# Refining a minibinder against a Cupriavidus DUF1845 protein

A phenylalanine on a loop, just beyond a short strand, is the landmark of this site on a DUF1845 domain-containing protein from Cupriavidus. A 64-residue minibinder sits against it.

Target sequence: MAEQDPPKKPASGLKPIERHNSEERLSRLTPTTASATLHAYCSKFARDFLDAHFYFCSSKFVVARGGKVKALDEAFRDAEEWYAGALSWLSTTDQIEIPLFYEEKEVKVSHSFAGRLLRLLMQFDRIFLETLYSQECGSISADQRTTTIEIAAKRITAIHQLCIPDTDKFDADGTLISSHRSSSNGHA

Starting binder: ERRRYVIDLENITDEEFEFVLRIYKKYFDPGRYRAFLDFFKEFLKNSSSSKNKSQLKIVRRRLR

Computed backbone of the complex, before any changes:
């Protein structure tokens, strides 16, 4: 298992040390549309999501049809726009950057939505780090960081929630809890 | 005017080093903090600066 060049740069200045492994040589005989990539992460949230939910979501992306695909696309667009705005906001604040140590994991990508989800996880780690850098400078408050992190996580979990099969439920009053309308437009 | 200060491992002062350790302990889970301590210990062992002796002692104490 040799090779050490990183396939992707993390959001910070530290150099990741990873490269494609030799398993691709064994798979060349039957090429697939899925591709492997090295994903770098630093937060517990990103690690836990990759470990617990990423491949579940991927399996649901592959079979999604009709309104589910539309709801997922809207949730992705909303999340991507929110992350871009949050990072733009953080770029205007004073920051102190620390040396970072990332872990890397080989991730199979079987659908375009799975690729978008990995990019959101990378951007979550950028939010996690940049709010840390800004808070330690006094440029944002601890409450601002906590709120920003909570919203960032909710954007990703909203996509995960859309992957869970809908189930009609009754509340304690016996009223049907009927809305499975996604929160994909939750800010418009 | 926005200001951006970057702490660099190659030229890290003892004060900056202690700050970085506090940040890792404050903002990251214990496993990540431990992984950083292990990484930094190996970084310091591979460097020949006499300054590294105090930082290496600090890291080793934290690893116990």
């Amino acid at each position: 298992m040799a090779e050490q060049d990183p396939p992707k740069k993390p959001a910070s200045g530290l150099k990741p040390i990873e490269r494609h492994n030799s398993e691709e040589r064994l798979s060349r005989l039957t090429p697939t549309t899925a591709s492997a990539t090295l994903h770098a992460y630093c937060s517990k949230f990103a690690r836990d999501f990759l470990d617990a939910h990423f491949y579940f979501c991927s399996s649901k992306f592959v079979v999604a049809r009709g309104g589910k695909v539309k709801a997922l696309d809207e949730a992705f667009r909303d999340a991507e726009e929110w992350y871009a705005g949050a990072l733009s906001w953080l770029s205007t604040t004073d920051q102190i950057e620390i040396p970072l140590f990332y872990e890397e994991k080989e991730v199979k990508v079987s659908h375009s939505f799975a690729g978008r989800l990995l990019r959101l996880l990378m951007q979550f780690d950028r939010i996690f780090l940049e709010t840390l850098y800004s808070q330690e400078c006094g440029s944002i408050s601890a409450d601002q960081r906590t709120t920003t992190i909570e919203i960032a996580a909710k954007r990703i979990t909203a996509i995960h929630q859309l992957c869970i099969p809908d189930t009609d439920k009754f509340d304690a009053d016996g009223t049907l809890i009927s809305s499975h309308r996604s929160s994909s437009n939750g800010h418009a | 005017e926005r200001r951006r200060y970057v702490i660099d491992l190659e030229n890290i002062t003892d004060e900056e080093f202690e700050f970085v350790l506090r940040i890792y302990k404050k903002y990251f889970d214990p496993g990540r903090y431990r992984a950083f301590l292990d990484f930094f210990k190996e970084f310091l062992k591979n460097s020949s600066s006499s300054k590294n002796k105090s930082q290496l002692k600090i890291v080793r104490r934290r690893l116990r």

The binder's strand pairs with target residues Q95 to E97, its first helix lies across target I98 and L132, and its second faces that phenylalanine, F101. Each step mutates the current lead, initially the starting binder. Nothing here was made or assayed; all structures and binding effects are predictions.

## Step 1: I7R+Y24F+A35M

This variant is predicted to bind far worse. In the lead, strand residue I7 rests against target I96 and P99, first-helix Y24 hydrogen-bonds to the backbone of target P99 and F101, and second-helix A35 touches F101. The variant has no reliable placement, but a charge in a nonpolar spot and a missing hydroxyl are plausible liabilities.

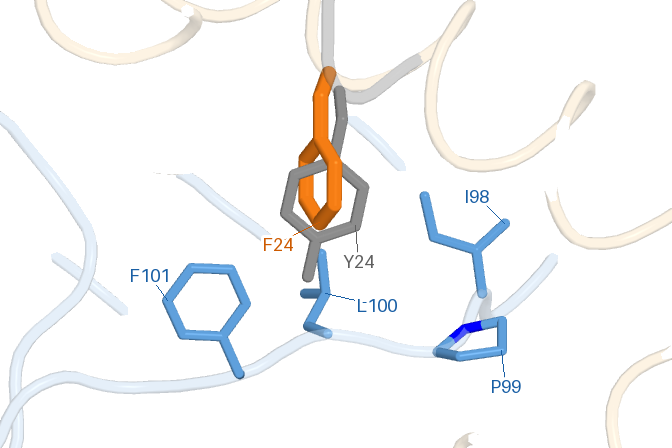
Y24F near target I98, P99, L100 and F101, with the old side chain gray, the new one orange and target residues blue. Each close-up shows one of several predicted models, with close polar atoms joined by dashes; the text counts only contacts that most of the models share.

## Step 2: R3E+Y5E+R32K

These mutations are expected to reduce affinity. The binder shifts, and although E3 and E5 keep the strand's backbone bonds, E5 gives up the contact with target I96, perhaps because a carboxylate suits that nonpolar neighbor poorly. On the second helix, K32 trades a salt bridge with target E103 for a bond to the F101 backbone.

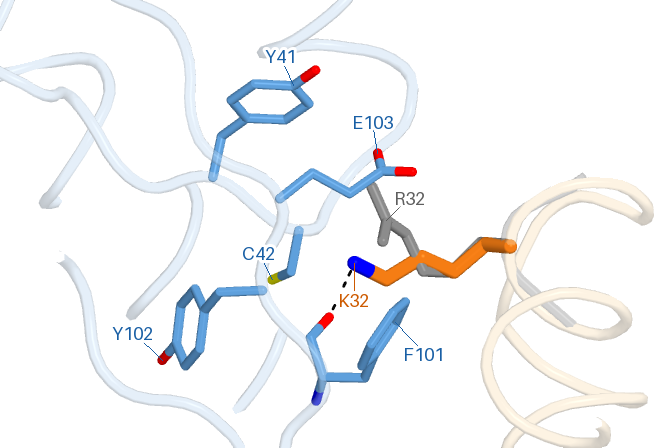
R32K beside target C42, F101 and E103.

## Step 3: R4Y+Y27M+R32E

The variant underperforms badly in silico. It removes the salt bridges from R4 to target E97 and from R32 to target E103, along with the first-helix ring that meets target L132, Q135, E136 and R145. With no dependable model of the complex, these losses cannot be weighed separately.

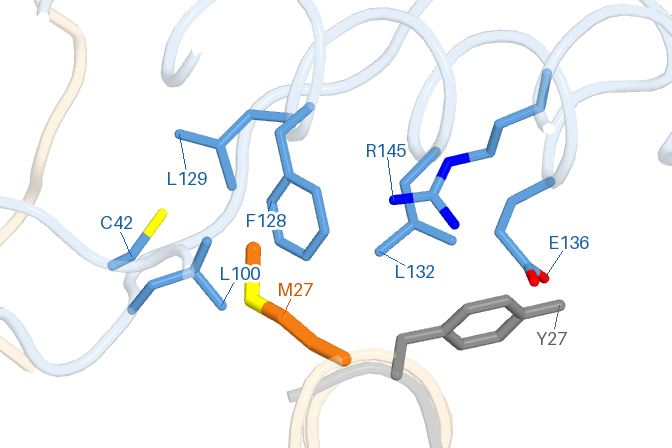
Y27M near target L132, E136 and R145.

## Step 4: I23M+F28W+A35I

The result is expected to be a much weaker binder. First-helix M23 loses touch with target L132, while I35 still meets F101. In the loop between the helices, W28 adds a contact with target L129 and a bond to the C42 backbone, but binder Y27 and D29 each lose a contact. The larger ring may crowd its neighbors.

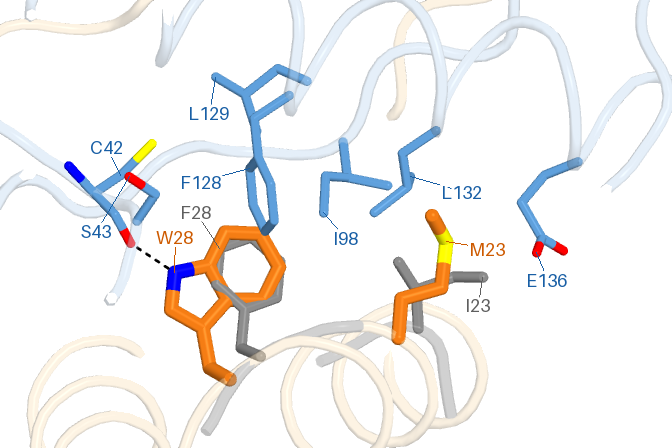
F28W and I23M among target C42, I98, F128, L129 and L132.

## Step 5: V6I+I7V+Y24F

Predicted binding is far worse. On the strand, I6 still touches target E97, and the shorter V7 exchanges target I96 for I98. F24 stays against I98 but, lacking a hydroxyl, cannot bond to the backbone of target P99 and F101. Y24F also appeared in step 1, which makes it a suspect, though it never acts alone.

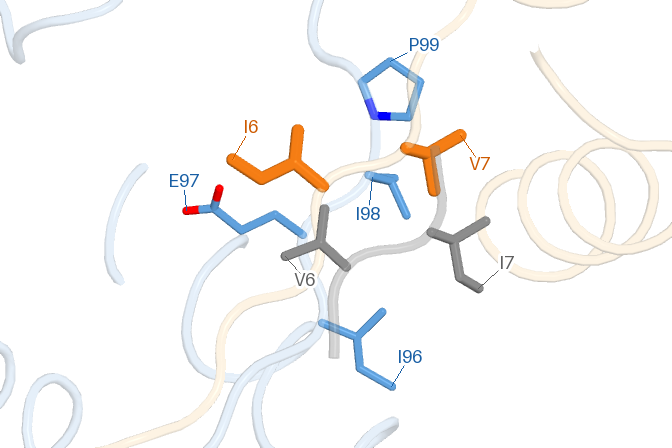
I7V and V6I along target I96 to P99.

## Step 6: R4F+Y5M+D29F

A large reduction in affinity is expected. F4 lies against target Q95 and E97 without arginine's salt bridge, and M5 preserves tyrosine's contacts. Loop residue 29, which touched target K44, now also reaches S43 and R47, and the binder shifts. An aromatic ring may suit this basic patch less well than aspartate.

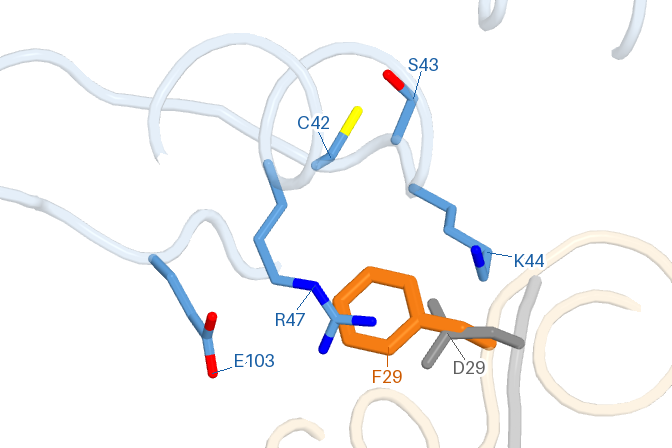
D29F beside target S43, K44 and R47.

## Step 7: V6A+D29M+F39V

This design is predicted to bind worse. A6 only grazes target E97, M29 remains against target K44 without a complementary charge, and second-helix V39 meets target F101 with a smaller side chain. Reduced surface contact and the missing charge could each contribute.

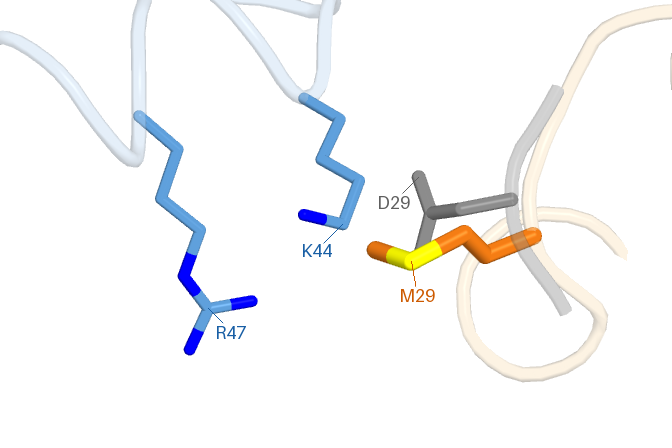
D29M near target K44 and R47.

## Step 8: Y5R+Y27F+R32K

Predicted affinity is about unchanged, so the current lead stays. R5 keeps the strand pairing and reaches target I96, while K32 retains the salt bridge to target E103. F27 loses tyrosine's hydrogen bonds to target Q135 and E136 but touches the same residues, suggesting that the ring matters more than its hydroxyl.

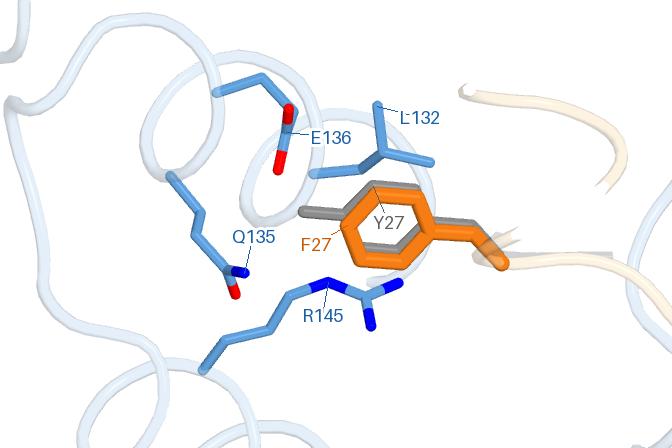
Y27F against target L132, Q135, E136 and R145.

## Step 9: F36Q+F39K+F43Y

The variant outperforms in silico and becomes the current lead. All three mutations lie on the second helix. Where F36 only brushed target F101, Q36 lies against L100 and F101 and bonds to the F101 backbone, a contact that binder Y24 gives up. K39 still touches F101, and Y43 reaches it as F43 did not. This loop seems to welcome side chains combining nonpolar surface with a polar tip, although the credit is shared.

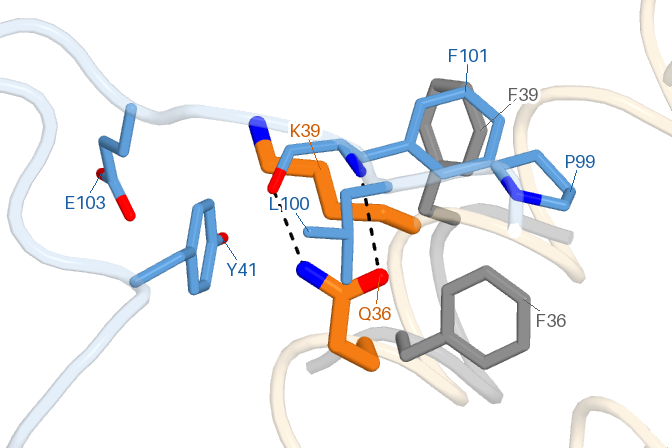
F36Q and F39K around target L100 and F101.

## Step 10: R4D+D29G+P30S

These changes are expected to reduce affinity sharply, and the variant finds no convincing position on the target. In the current lead, R4 forms a salt bridge with target E97, and D29 with target R47. Aspartate at position 4 could repel E97, and glycine removes the other pairing. P30, which starts the second helix, has no lasting target contact but may stiffen the turn.

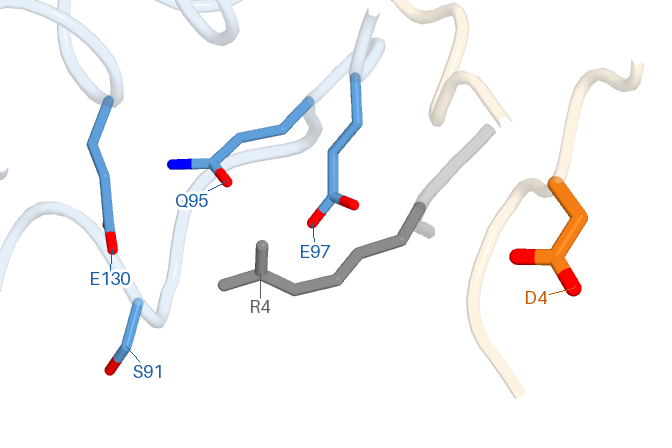
R4D near target Q95 and E97, with the variant overlaid on the earlier design's pose.

## Step 11: R4Y+V6K+R34I

The design performs about the same in silico and is not kept. Y4 replaces the salt bridge to target E97 with a hydrogen bond, and K6 meets E97 more fully than valine did, possibly compensating for the lost charge. Second-helix position 34 stays clear of the target. Arginine at position 4 therefore looks replaceable in this setting.

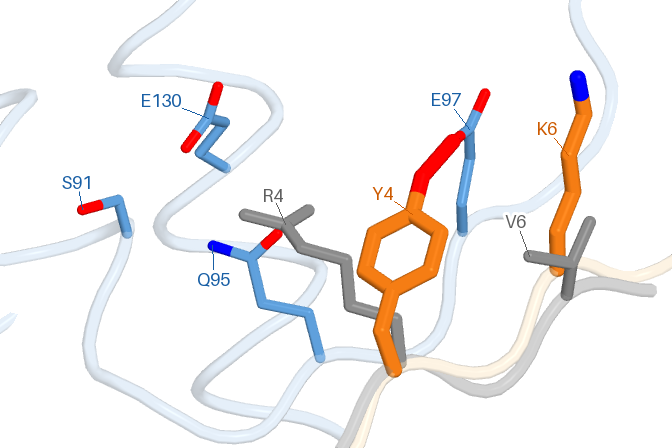
R4Y and V6K beside target Q95 and E97.

## Step 12: R32Y+R34F+K39E

This is expected to be a far weaker binder. Y32 lies against target R47 and E103 instead of bonding to the target Y41 backbone, and F34 makes no stable contact. The binder shifts, and both E39 and binder Y43 lose target F101. Weaker coverage of that ring is a likely contributor.

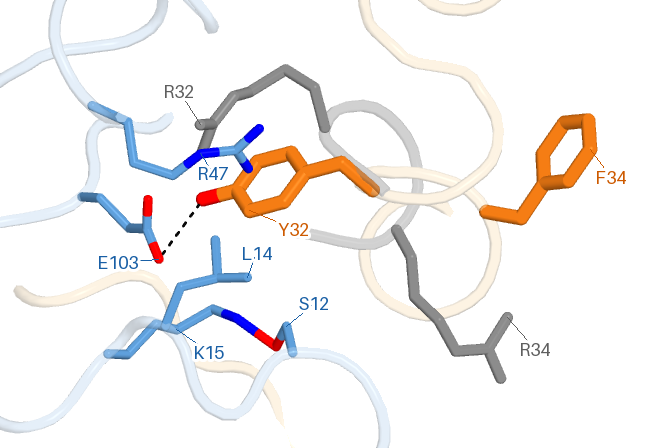
R32Y and R34F with target K15, R47 and E103, the old binder overlaid on the new pose.

## Step 13: Y24M+Y27W+F28H

The variant is predicted to bind much worse. M24 loses target I98 and the bond to the P99 backbone. W27 keeps target L132 and R145 but not Q135 or E136. H28 scarcely reaches target L100, whereas phenylalanine also met C42, F128 and L129, a nonpolar pocket that probably suits histidine poorly.

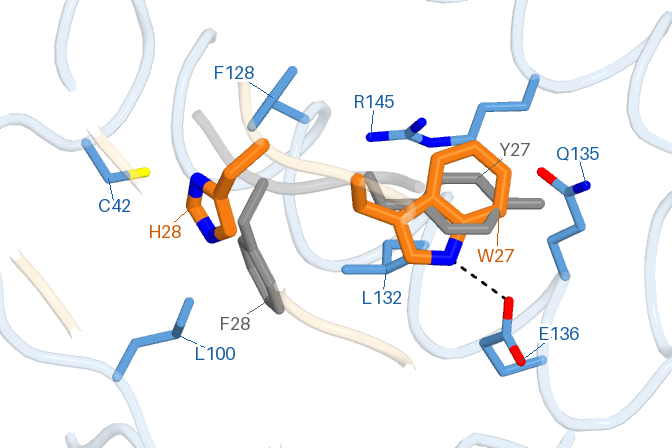
Y27W and F28H near target L100, F128, L132 and E136.

## Step 14: I23L+R32I+F40T

This combination is expected to enhance affinity and becomes the current lead. L23 keeps target I98 and E136 but not L132, and second-helix T40 largely withdraws from target F101. R32 sat close to the like-charged target R47, whereas I32 nestles against target C42 and S43. Relief of repulsion may help, but neutral tyrosine brought no rescue in step 12, so shape or the accompanying mutations probably matter too.

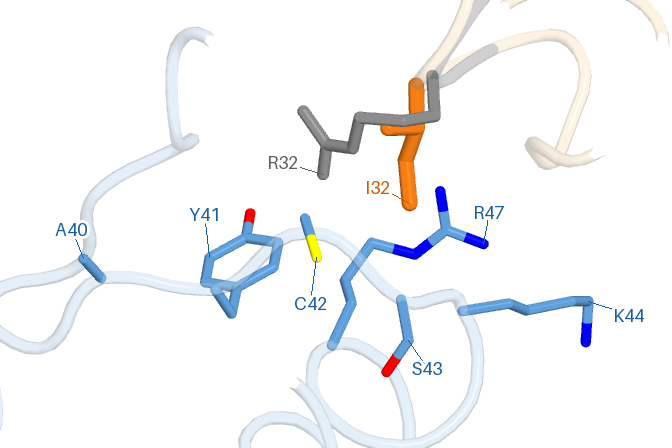
R32I beside target C42, S43 and R47.

## Step 15: Y5R+E10K+S49R

No clear change in affinity is predicted, and the current lead is retained. As in step 8, R5 preserves the backbone pairing with target Q95 and E97 and the contact with I96. Loop positions 10 and 49 have no persistent target contact before or after, consistent with the small effect.

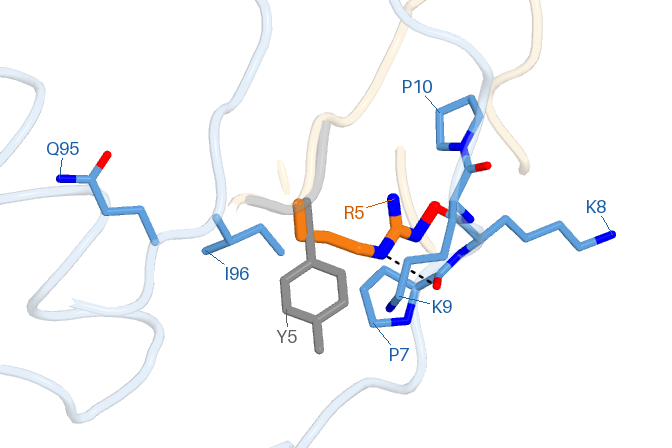
Y5R near target Q95 and I96, with the old binder overlaid on the new pose.

## Step 16: L9E+Y27W+Y43F

In silico, this design underperforms by a wide margin and yields no trustworthy complex. Loop residue L9 had covered target P99 and F101, an unlikely home for glutamate. W27 may fit poorly beside target Q135 and E136, as in step 13, and F43 removes the hydroxyl from a ring touching F101.

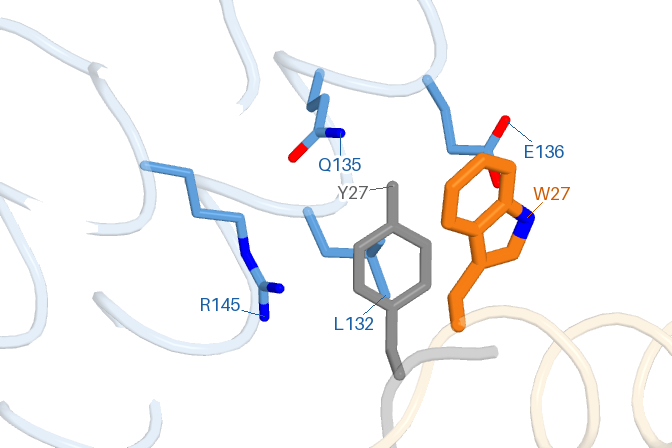
Y27W near target L132, Q135, E136 and R145.

## What the predictions favor

The best design comes from step 14 and carries I23L+R32I+F36Q+F39K+F40T+F43Y. It is predicted to bind far better than the start, with a confidently modelled interface.

Final binder: ERRRYVIDLENITDEEFEFVLRLYKKYFDPGIYRAQLDKTKEYLKNSSSSKNKSQLKIVRRRLR

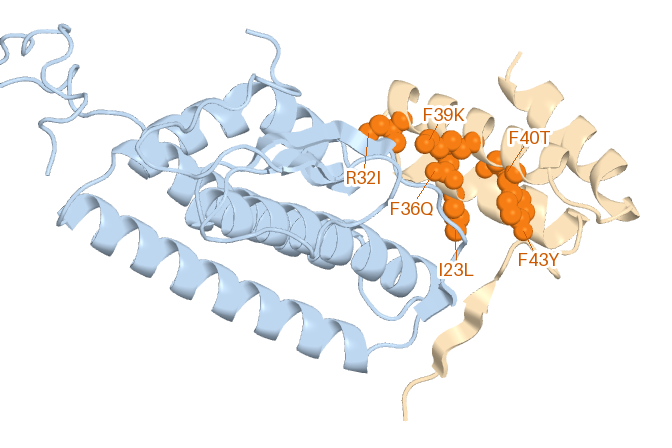
The final complex, with the target pale blue, the binder pale orange and side chains that differ from the start as orange spheres.

Because mutations always came in groups, preferences at single positions are inferences. The predictions favor a binder strand paired with target Q95 to E97, with nonpolar I7, L9, F19, V20 and L23 covering target I96, I98 and P99. Position 5 accepts tyrosine or arginine.

Between the strand and target F101, the preferred partner is binder Y24, whose hydroxyl can reach the P99 backbone. Position 27 suits tyrosine or phenylalanine against target L132 to E136, and position 28 suits phenylalanine beside target C42 and F128. Aspartate at 29 complements target K44 and R47, with compact isoleucine nearby at 32. Around target F101, the favored set is Q36, K39 and Y43, which offers both nonpolar contact and backbone hydrogen bonds.

The changes to avoid, each seen only in variants predicted to bind worse, are charges at 7 or 9, acids at 4, 5 or 39, tryptophan at 27, and any tested replacement of Y24, F28 or D29.